# Mutating a helical minibinder against a head decoration protein

The site on the head decoration protein of Sphingobium yanoikuyae posed a mixed chemical problem. Its strands and neighbouring N-terminal segment presented aliphatic and aromatic side chains among charged and hydroxyl groups, so a binder had to cover nonpolar surface while accommodating polar neighbours. All structures and binding effects described here were computed, not measured in a laboratory.

Target sequence: MNDLAPLMTDTIGAWVKPYKRTATGMPIKGDVITYSAHITYAPDMRRSQVPGASSTVLTAPAATVWLVDHPGIVAVGDIFTLPDGSDLKAARTERRSNGINTITKVFLS

Starting minibinder, 75 residues: SRRRRKFLERMLRFLRDAKRNGTYDRDMLDDLGWILEEEKEQLEAAPEETEELRKAKRAFAEAKAVWEELMREVQ

This is the structural model for those sequences.
């Protein structure tokens, strides 16, 4: 498979698991590992917060992240810090592998 | 936006370089097609027609045309 790394010109920060949490259960940011990525933002860049079922962005992600040959499996609920400083959670992931290369698409909300 | 335009112009250069050097295969083109469809959806969803959006749409159209040419070659 040909190398797509030249297209991954963004950086994204993956919060290192397991998360420490506040008394109310909110994740506390600890160590962060950065990865090269391509990030696609929704047309309104201010829709990074997705409250429960009442949000207009529940069916559309605030951002989509493309990762090439990412060393781990992204799980639903994993938290990422985007270049704009926002912290978003993986709501859905898609992964395709051909035995040599893997591309991972992460829907953040 | 400027960010999306720059990415699509980078994609266009990437595809042109791949064509010139013969450094592409079906798996690469499938992955790029997946990314291009996402970018198309974001271009179509953009609320305002700005100069950067026009440039992004042009870069997308050119990148897609090269992608389609290469897809025909790997079939």
């Amino acid at each position: 498979m040909n190398d797509l790394a030249p297209l991954m010109t963004d950086t994204i920060g993956a919060w290192v698991k397991p998360y420490k949490r506040t008394a109310t259960g909110m994740p506390i940011k600890g160590d962060v590992i950065t990865y090269s990525a391509h990030i696609t933002y929704a047309p309104d860049m201010r829709r990074s917060q997705v409250p429960g079922a009442s949000s207009t962005v529940l069916t559309a992600p605030a951002a989509t992240v493309w990762l090439v040959d990412h060393p781990g499996i992204v799980a639903v609920g994993d938290i990422f810090t985007l270049p704009d400083g926002s912290d978003l959670k993986a709501a859905r992931t898609e992964r395709r592998s051909n035995g040599i290369n893997t591309i991972t698409k992460v829907f953040l909300s | 936006s400027r960010r999306r335009r720059k990415f699509l112009e980078r994609m266009l250069r990437f595809l042109r370089d791949a064509k010139r050097n013969g450094t592409y295969d079906r798996d690469m083109l499938d992955d790029l097609g997946w990314i291009l469809e996402e970018e198309k959806e974001q271009l179509e969803a953009a609320p305002e027609e700005t100069e950067e959006l026009r440039k992004a749409k042009r870069a997308f159209a050119e990148a897609k045309a090269v992608w389609e040419e290469l897809m025909r070659e790997v079939q």

The binder met the target mainly through its first two helices. Each variant was made from, and compared with, the template, meaning the highest-ranked design up to that point.

## Leu32Ala

Leu32Ala was predicted to strengthen binding and became the template. Leu32, in the binder's second helix, had rested against target Leu4, which alanine only grazed. Binder Glu39 gained packing against target Thr40 while binder Gln42 lost it. The smaller side chain may have let the helix settle differently, though the contacts did not clearly explain the gain.

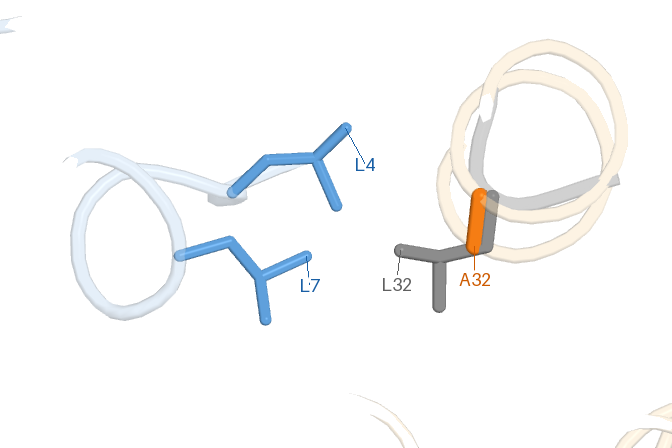
Leu32Ala near target Leu4 and Leu7, with the old side chain gray, the new one orange and target residues blue. Here and below, any dashes link polar atoms that lie close in one sampled model; the text follows the consensus of the predictions, so the two can differ.

## Arg10Met/Trp34Asn

Predicted affinity fell with Arg10Met/Trp34Asn. Arg10, in the first helix, had lain against target Leu7 and Thr9; in a different binding pose, methionine met target Leu4, Leu7, Met8 and Ile103. In the second helix, Trp34 had covered target Trp66, Glu94, Arg96, Ile103 and Lys105, whereas asparagine found no lasting partner. Either mutation could have been responsible.

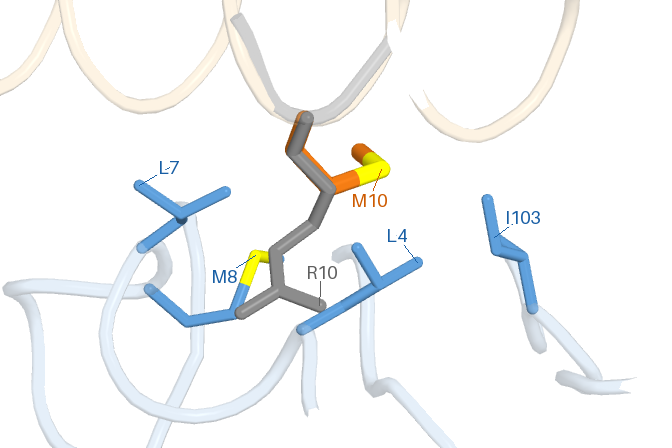
Arg10Met with target Leu4, Leu7, Met8 and Ile103, the old binder superposed on the new pose.

## Arg3Met

With Arg3Met, the modelled interface deteriorated sharply. Arg3, in the first helix, had formed a salt bridge with target Asp10, hydrogen-bonded to the backbone of target Ile39 and leaned on target Tyr41. Methionine merely brushed Asp10, probably because it offered length without charge or a side-chain hydrogen-bond donor.

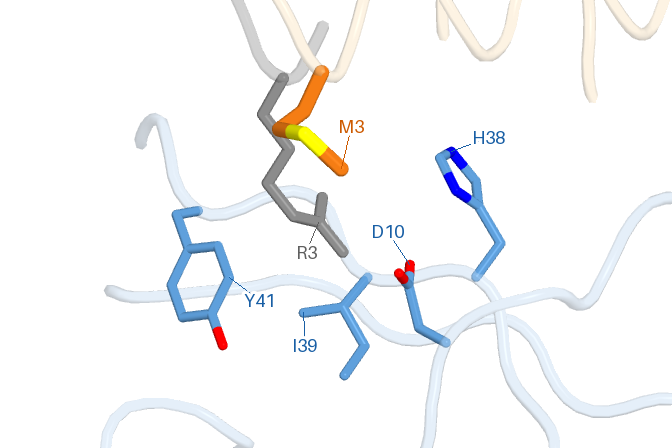
Arg3Met beside target Asp10, His38, Ile39 and Tyr41.

## Asp27Arg/Asp31Arg

The double charge reversal Asp27Arg/Asp31Arg, in the second helix, ranked worse. Arg27 added a hydrogen bond to the backbone of target Asn98, and position 31 exchanged a salt bridge with target Arg96 for one with target Asp3. Further along, binder Glu38 lost its hold on target Thr40 and Thr64, so the new polar pairs may have come at the expense of the helix's fit.

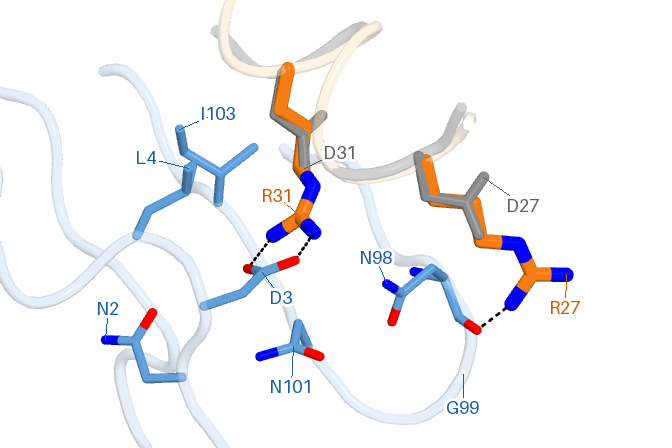
Asp27Arg/Asp31Arg among target residues including Asp3, Leu4, Asn98 and Ile103.

## Arg10Phe

Arg10Phe lowered predicted affinity greatly. The binder again adopted a different pose, with phenylalanine against target Leu4, Leu7, Met8, Trp66 and Ile103 and no longer against Thr9. A hydrophobic side chain here seemed to draw the first helix toward the nonpolar patch, displacing a more favorable arrangement.

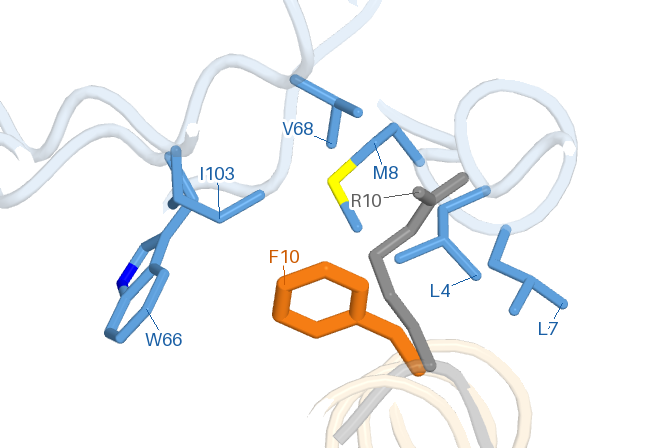
Arg10Phe with target Leu4, Leu7, Met8, Trp66 and Ile103, the old binder overlaid on the new pose.

## Glu38Asn/Glu48Phe

Predicted affinity rose with Glu38Asn/Glu48Phe, and both mutations entered the template. Glu38, in the second helix, had hydrogen-bonded to target Thr64 and formed a salt bridge with target Lys105. Asparagine gave up these interactions but hydrogen-bonded to Lys105 and stayed against target Trp66. Binder loop position 48 made no persistent target contact before or after. The salt bridge appeared dispensable, but the contacts left the source of the gain unclear.

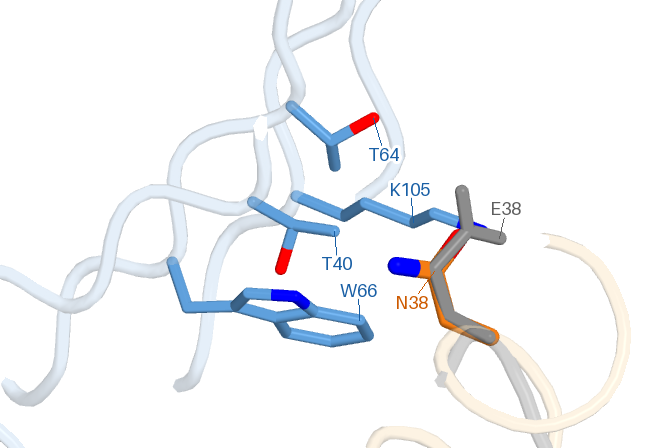
Glu38Asn beside target Thr40, Thr64, Trp66 and Lys105.

## Phe7Met/Asp31Ser

Phe7Met/Asp31Ser ranked much worse. In the first helix, Phe7 had touched target Leu7 and His38, while methionine reached His38 and Ile39. Ser31 lost aspartate's contact with target Ile103 and hydrogen-bonded to target Asn98. The binder moved, and its Arg3 lost both the salt bridge and the backbone hydrogen bond, a plausible cost that could not be assigned to either mutation alone.

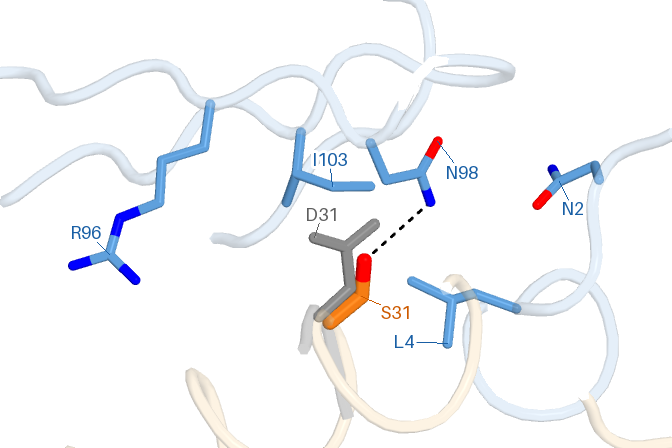
Asp31Ser near target Leu4, Arg96, Asn98 and Ile103.

## Glu39Gln

Glu39Gln was predicted to weaken binding severely. Glu39, in the second helix, had hydrogen-bonded to target His38 and Thr40. With glutamine, the binder could not be placed reliably, so its contacts were uncertain. Because the two side chains are nearly the same size, the result pointed to the carboxylate's charge or its ability to accept hydrogen bonds at both oxygens.

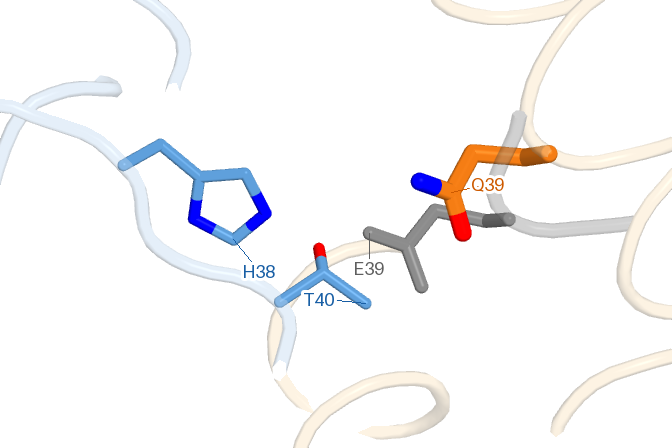
Glu39Gln with target His38 and Thr40.

## Arg3Ala

Predicted affinity was far lower for Arg3Ala. Alanine could not reach target Asp10, Ile39 or Tyr41, and a new contact between binder Pro47 and target Asp44 did not compensate. Together with the methionine variant, this suggested that the position depended on arginine's guanidinium group.

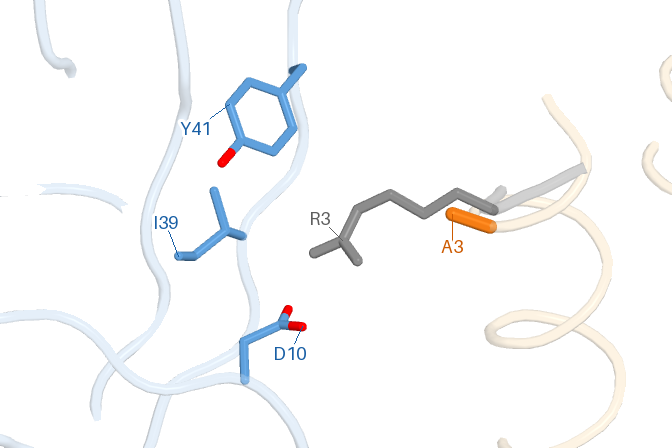
Arg3Ala beside target Asp10, Ile39 and Tyr41.

## Asp31Asn/Trp34Ala

The modelled interface deteriorated with Asp31Asn/Trp34Ala. Asn31 kept aspartate's packing against target Leu4 and Ile103 and hydrogen-bonded to target Arg96. Ala34 retained only target Trp66 from the broad surface that tryptophan had covered, and binder Asn38 lost target Lys105. Removal of the indole ring was the likelier cause, although the mutations were not separated.

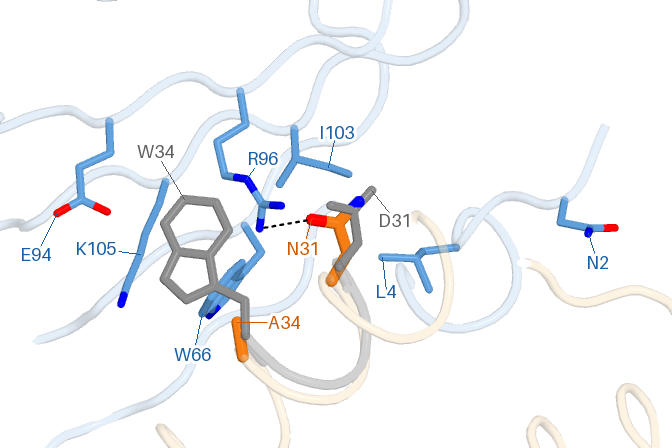
Asp31Asn/Trp34Ala facing target Leu4, Trp66, Glu94, Arg96, Ile103 and Lys105.

## Glu39Met

Glu39Met caused a steep fall in predicted affinity. The hydrogen bonds to target His38 and Thr40 disappeared, and methionine found no stable contact in their place. Other contacts along the second helix were lost too, including binder Trp34 with target Lys105. As with glutamine, a neutral side chain seemed unable to secure this helix.

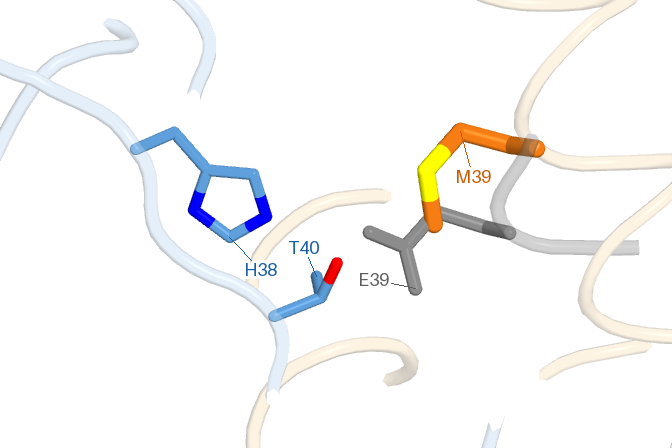
Glu39Met near target His38 and Thr40.

## Arg4Phe/Asp30Glu

Arg4Phe/Asp30Glu ranked better and was adopted as the template. In the first helix, position 4 traded a hydrogen bond with the backbone of target Tyr41 for packing against target Thr40. In the second, Asp30 had scarcely reached target Arg96, but the longer glutamate formed a salt bridge with it, as did binder Asp31. Either the added packing or the improved charge pairing could have accounted for the gain.

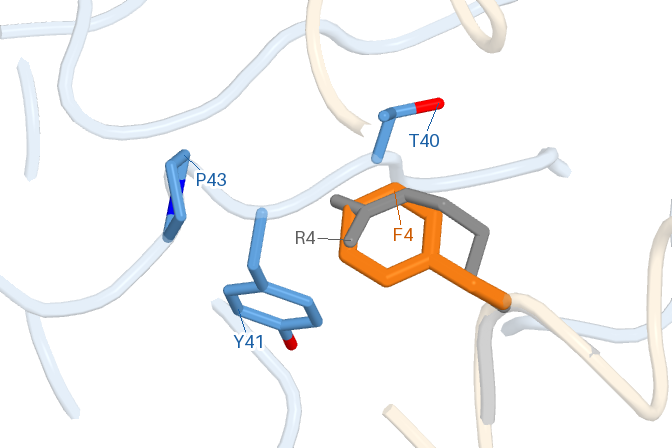
Arg4Phe beside target Thr40, Tyr41 and Pro43.

## Ala32Pro/Ile35Val

Ala32Pro/Ile35Val ranked far worse, and the model gave no dependable placement for the binder. Ala32 had been marginal to the interface, while Ile35 had rested on target Trp66 and Ile103. Proline may have distorted the second helix, and the shorter valine may have filled that hydrophobic space poorly.

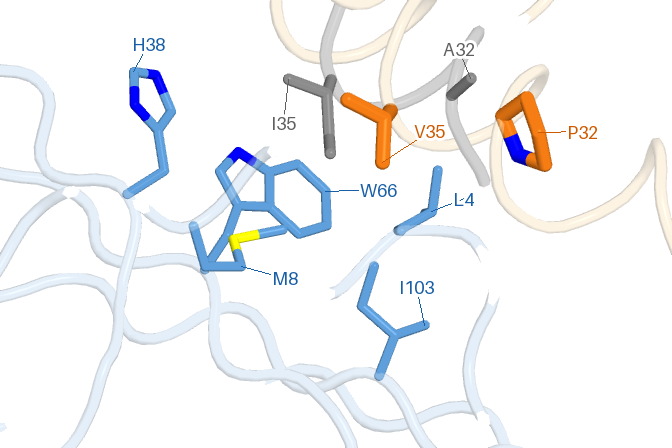
Ala32Pro/Ile35Val with target Leu4, Met8, His38, Trp66 and Ile103.

## Trp34Gln

Predicted affinity dropped markedly with Trp34Gln. Glutamine touched target Trp66 and hydrogen-bonded to target Lys105, but left Glu94, Arg96 and Ile103 on the target. The binder slid, and its Arg3 and Phe4 lost packing against target Tyr41 and Thr40. This single mutation supported the inference that the broad indole ring both covered the strands and positioned the binder.

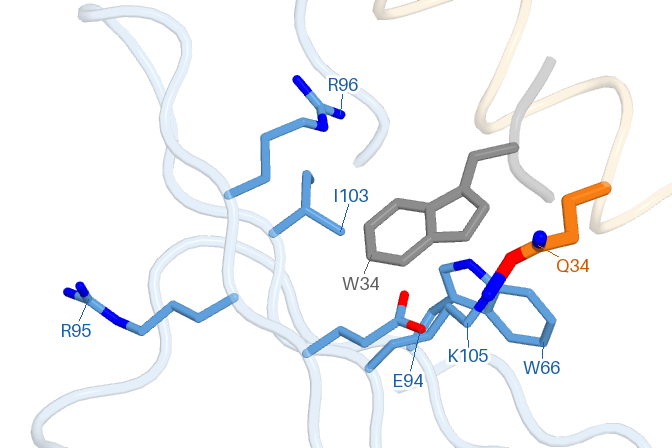
Trp34Gln facing target Trp66, Glu94, Arg96, Ile103 and Lys105.

## Arg10Met

On its own, Arg10Met was predicted to weaken binding greatly. Methionine again left target Thr9 for a patch of target Leu4, Leu7, Met8 and Ile103, in a different pose. The rearrangement therefore did not require the loss of binder Trp34, and arginine may have helped by staying out of that patch.

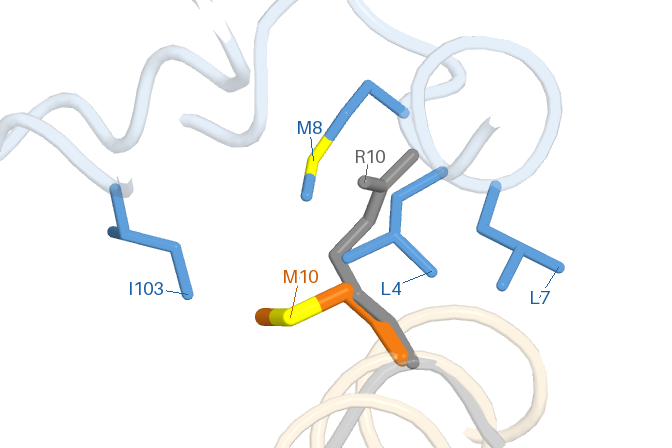
Arg10Met against target Leu4, Leu7, Met8 and Ile103, the old binder aligned to the new pose.

## Phe7Tyr/Ala32Ile

Predicted affinity was lower with Phe7Tyr/Ala32Ile. Tyrosine kept the ring contacts and added a hydrogen bond to the backbone of target Leu7, while isoleucine pressed against target Leu4 and Leu7. However, binder Phe4 lost target Thr40 and binder Arg10 lost its packing with target Leu7. Bulk at position 32 may have been unhelpful, consistent with Leu32Ala, but the tyrosine could also have contributed.

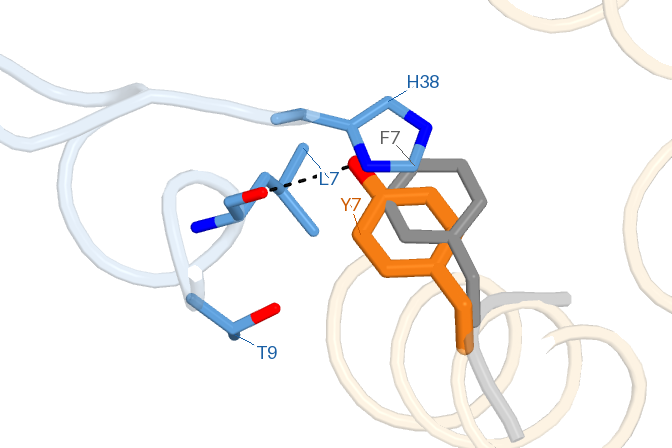
Phe7Tyr beside target Leu7, Thr9 and His38.

## Trp34Ile/Ile35Leu

The modelled interface deteriorated badly with Trp34Ile/Ile35Leu. Ile34 kept only target Trp66 among tryptophan's partners, and Leu35 exchanged target Ile103 for His38. The binder was displaced, losing packing by its Arg3 and Phe4. An aliphatic side chain apparently could not replace the flat indole, though the leucine's share remained unknown.

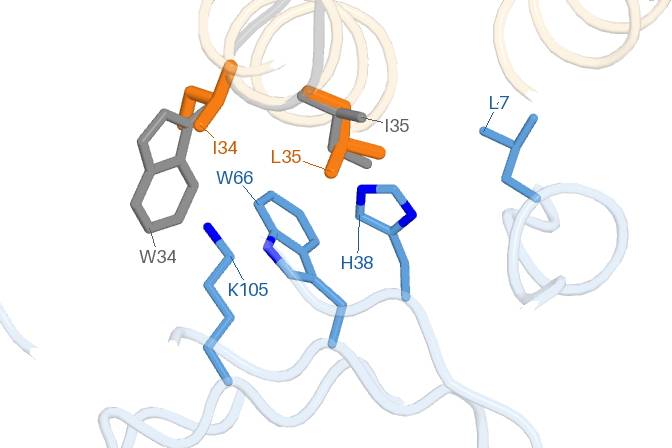
Trp34Ile/Ile35Leu with target Leu7, His38, Trp66 and Lys105, the old binder superposed on the new pose.

## The final design

The best design overall carried Arg4Phe/Asp30Glu/Leu32Ala/Glu38Asn/Glu48Phe. It ranked far better than the starting minibinder, and its interface was modelled with confidence.

Final sequence: SRRFRKFLERMLRFLRDAKRNGTYDRDMLEDAGWILENEKEQLEAAPFETEELRKAKRAFAEAKAVWEELMREVQ

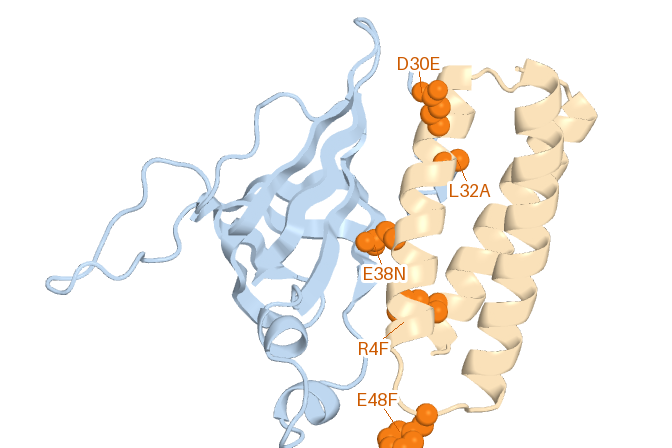
The final complex, with the target pale blue, the binder pale orange and the side chains that differ from the start as orange spheres.

## What this target wants from a binder

The predictions favored three anchors on the binder: arginine at 3 for target Asp10 and the Ile39 backbone, tryptophan at 34 across target Trp66 and its neighbours, and glutamate at 39 for target His38 and Thr40. They also favored arginine at 10, which kept the pose, and small alanine at 32.

Support for other binder positions came only from paired mutations. It favored phenylalanine at 4 and 7, isoleucine at 35, acidic residues at 30 and 31 facing target Arg96, and asparagine at 38 beside target Lys105. Phe48 had no evident interface role.

The computed results argued against neutralizing binder positions 3 or 39, shrinking 34, placing a hydrophobic residue at 10 or, less certainly, putting proline in the second helix. New local contacts were seldom predicted to help when the anchors or the pose were disturbed.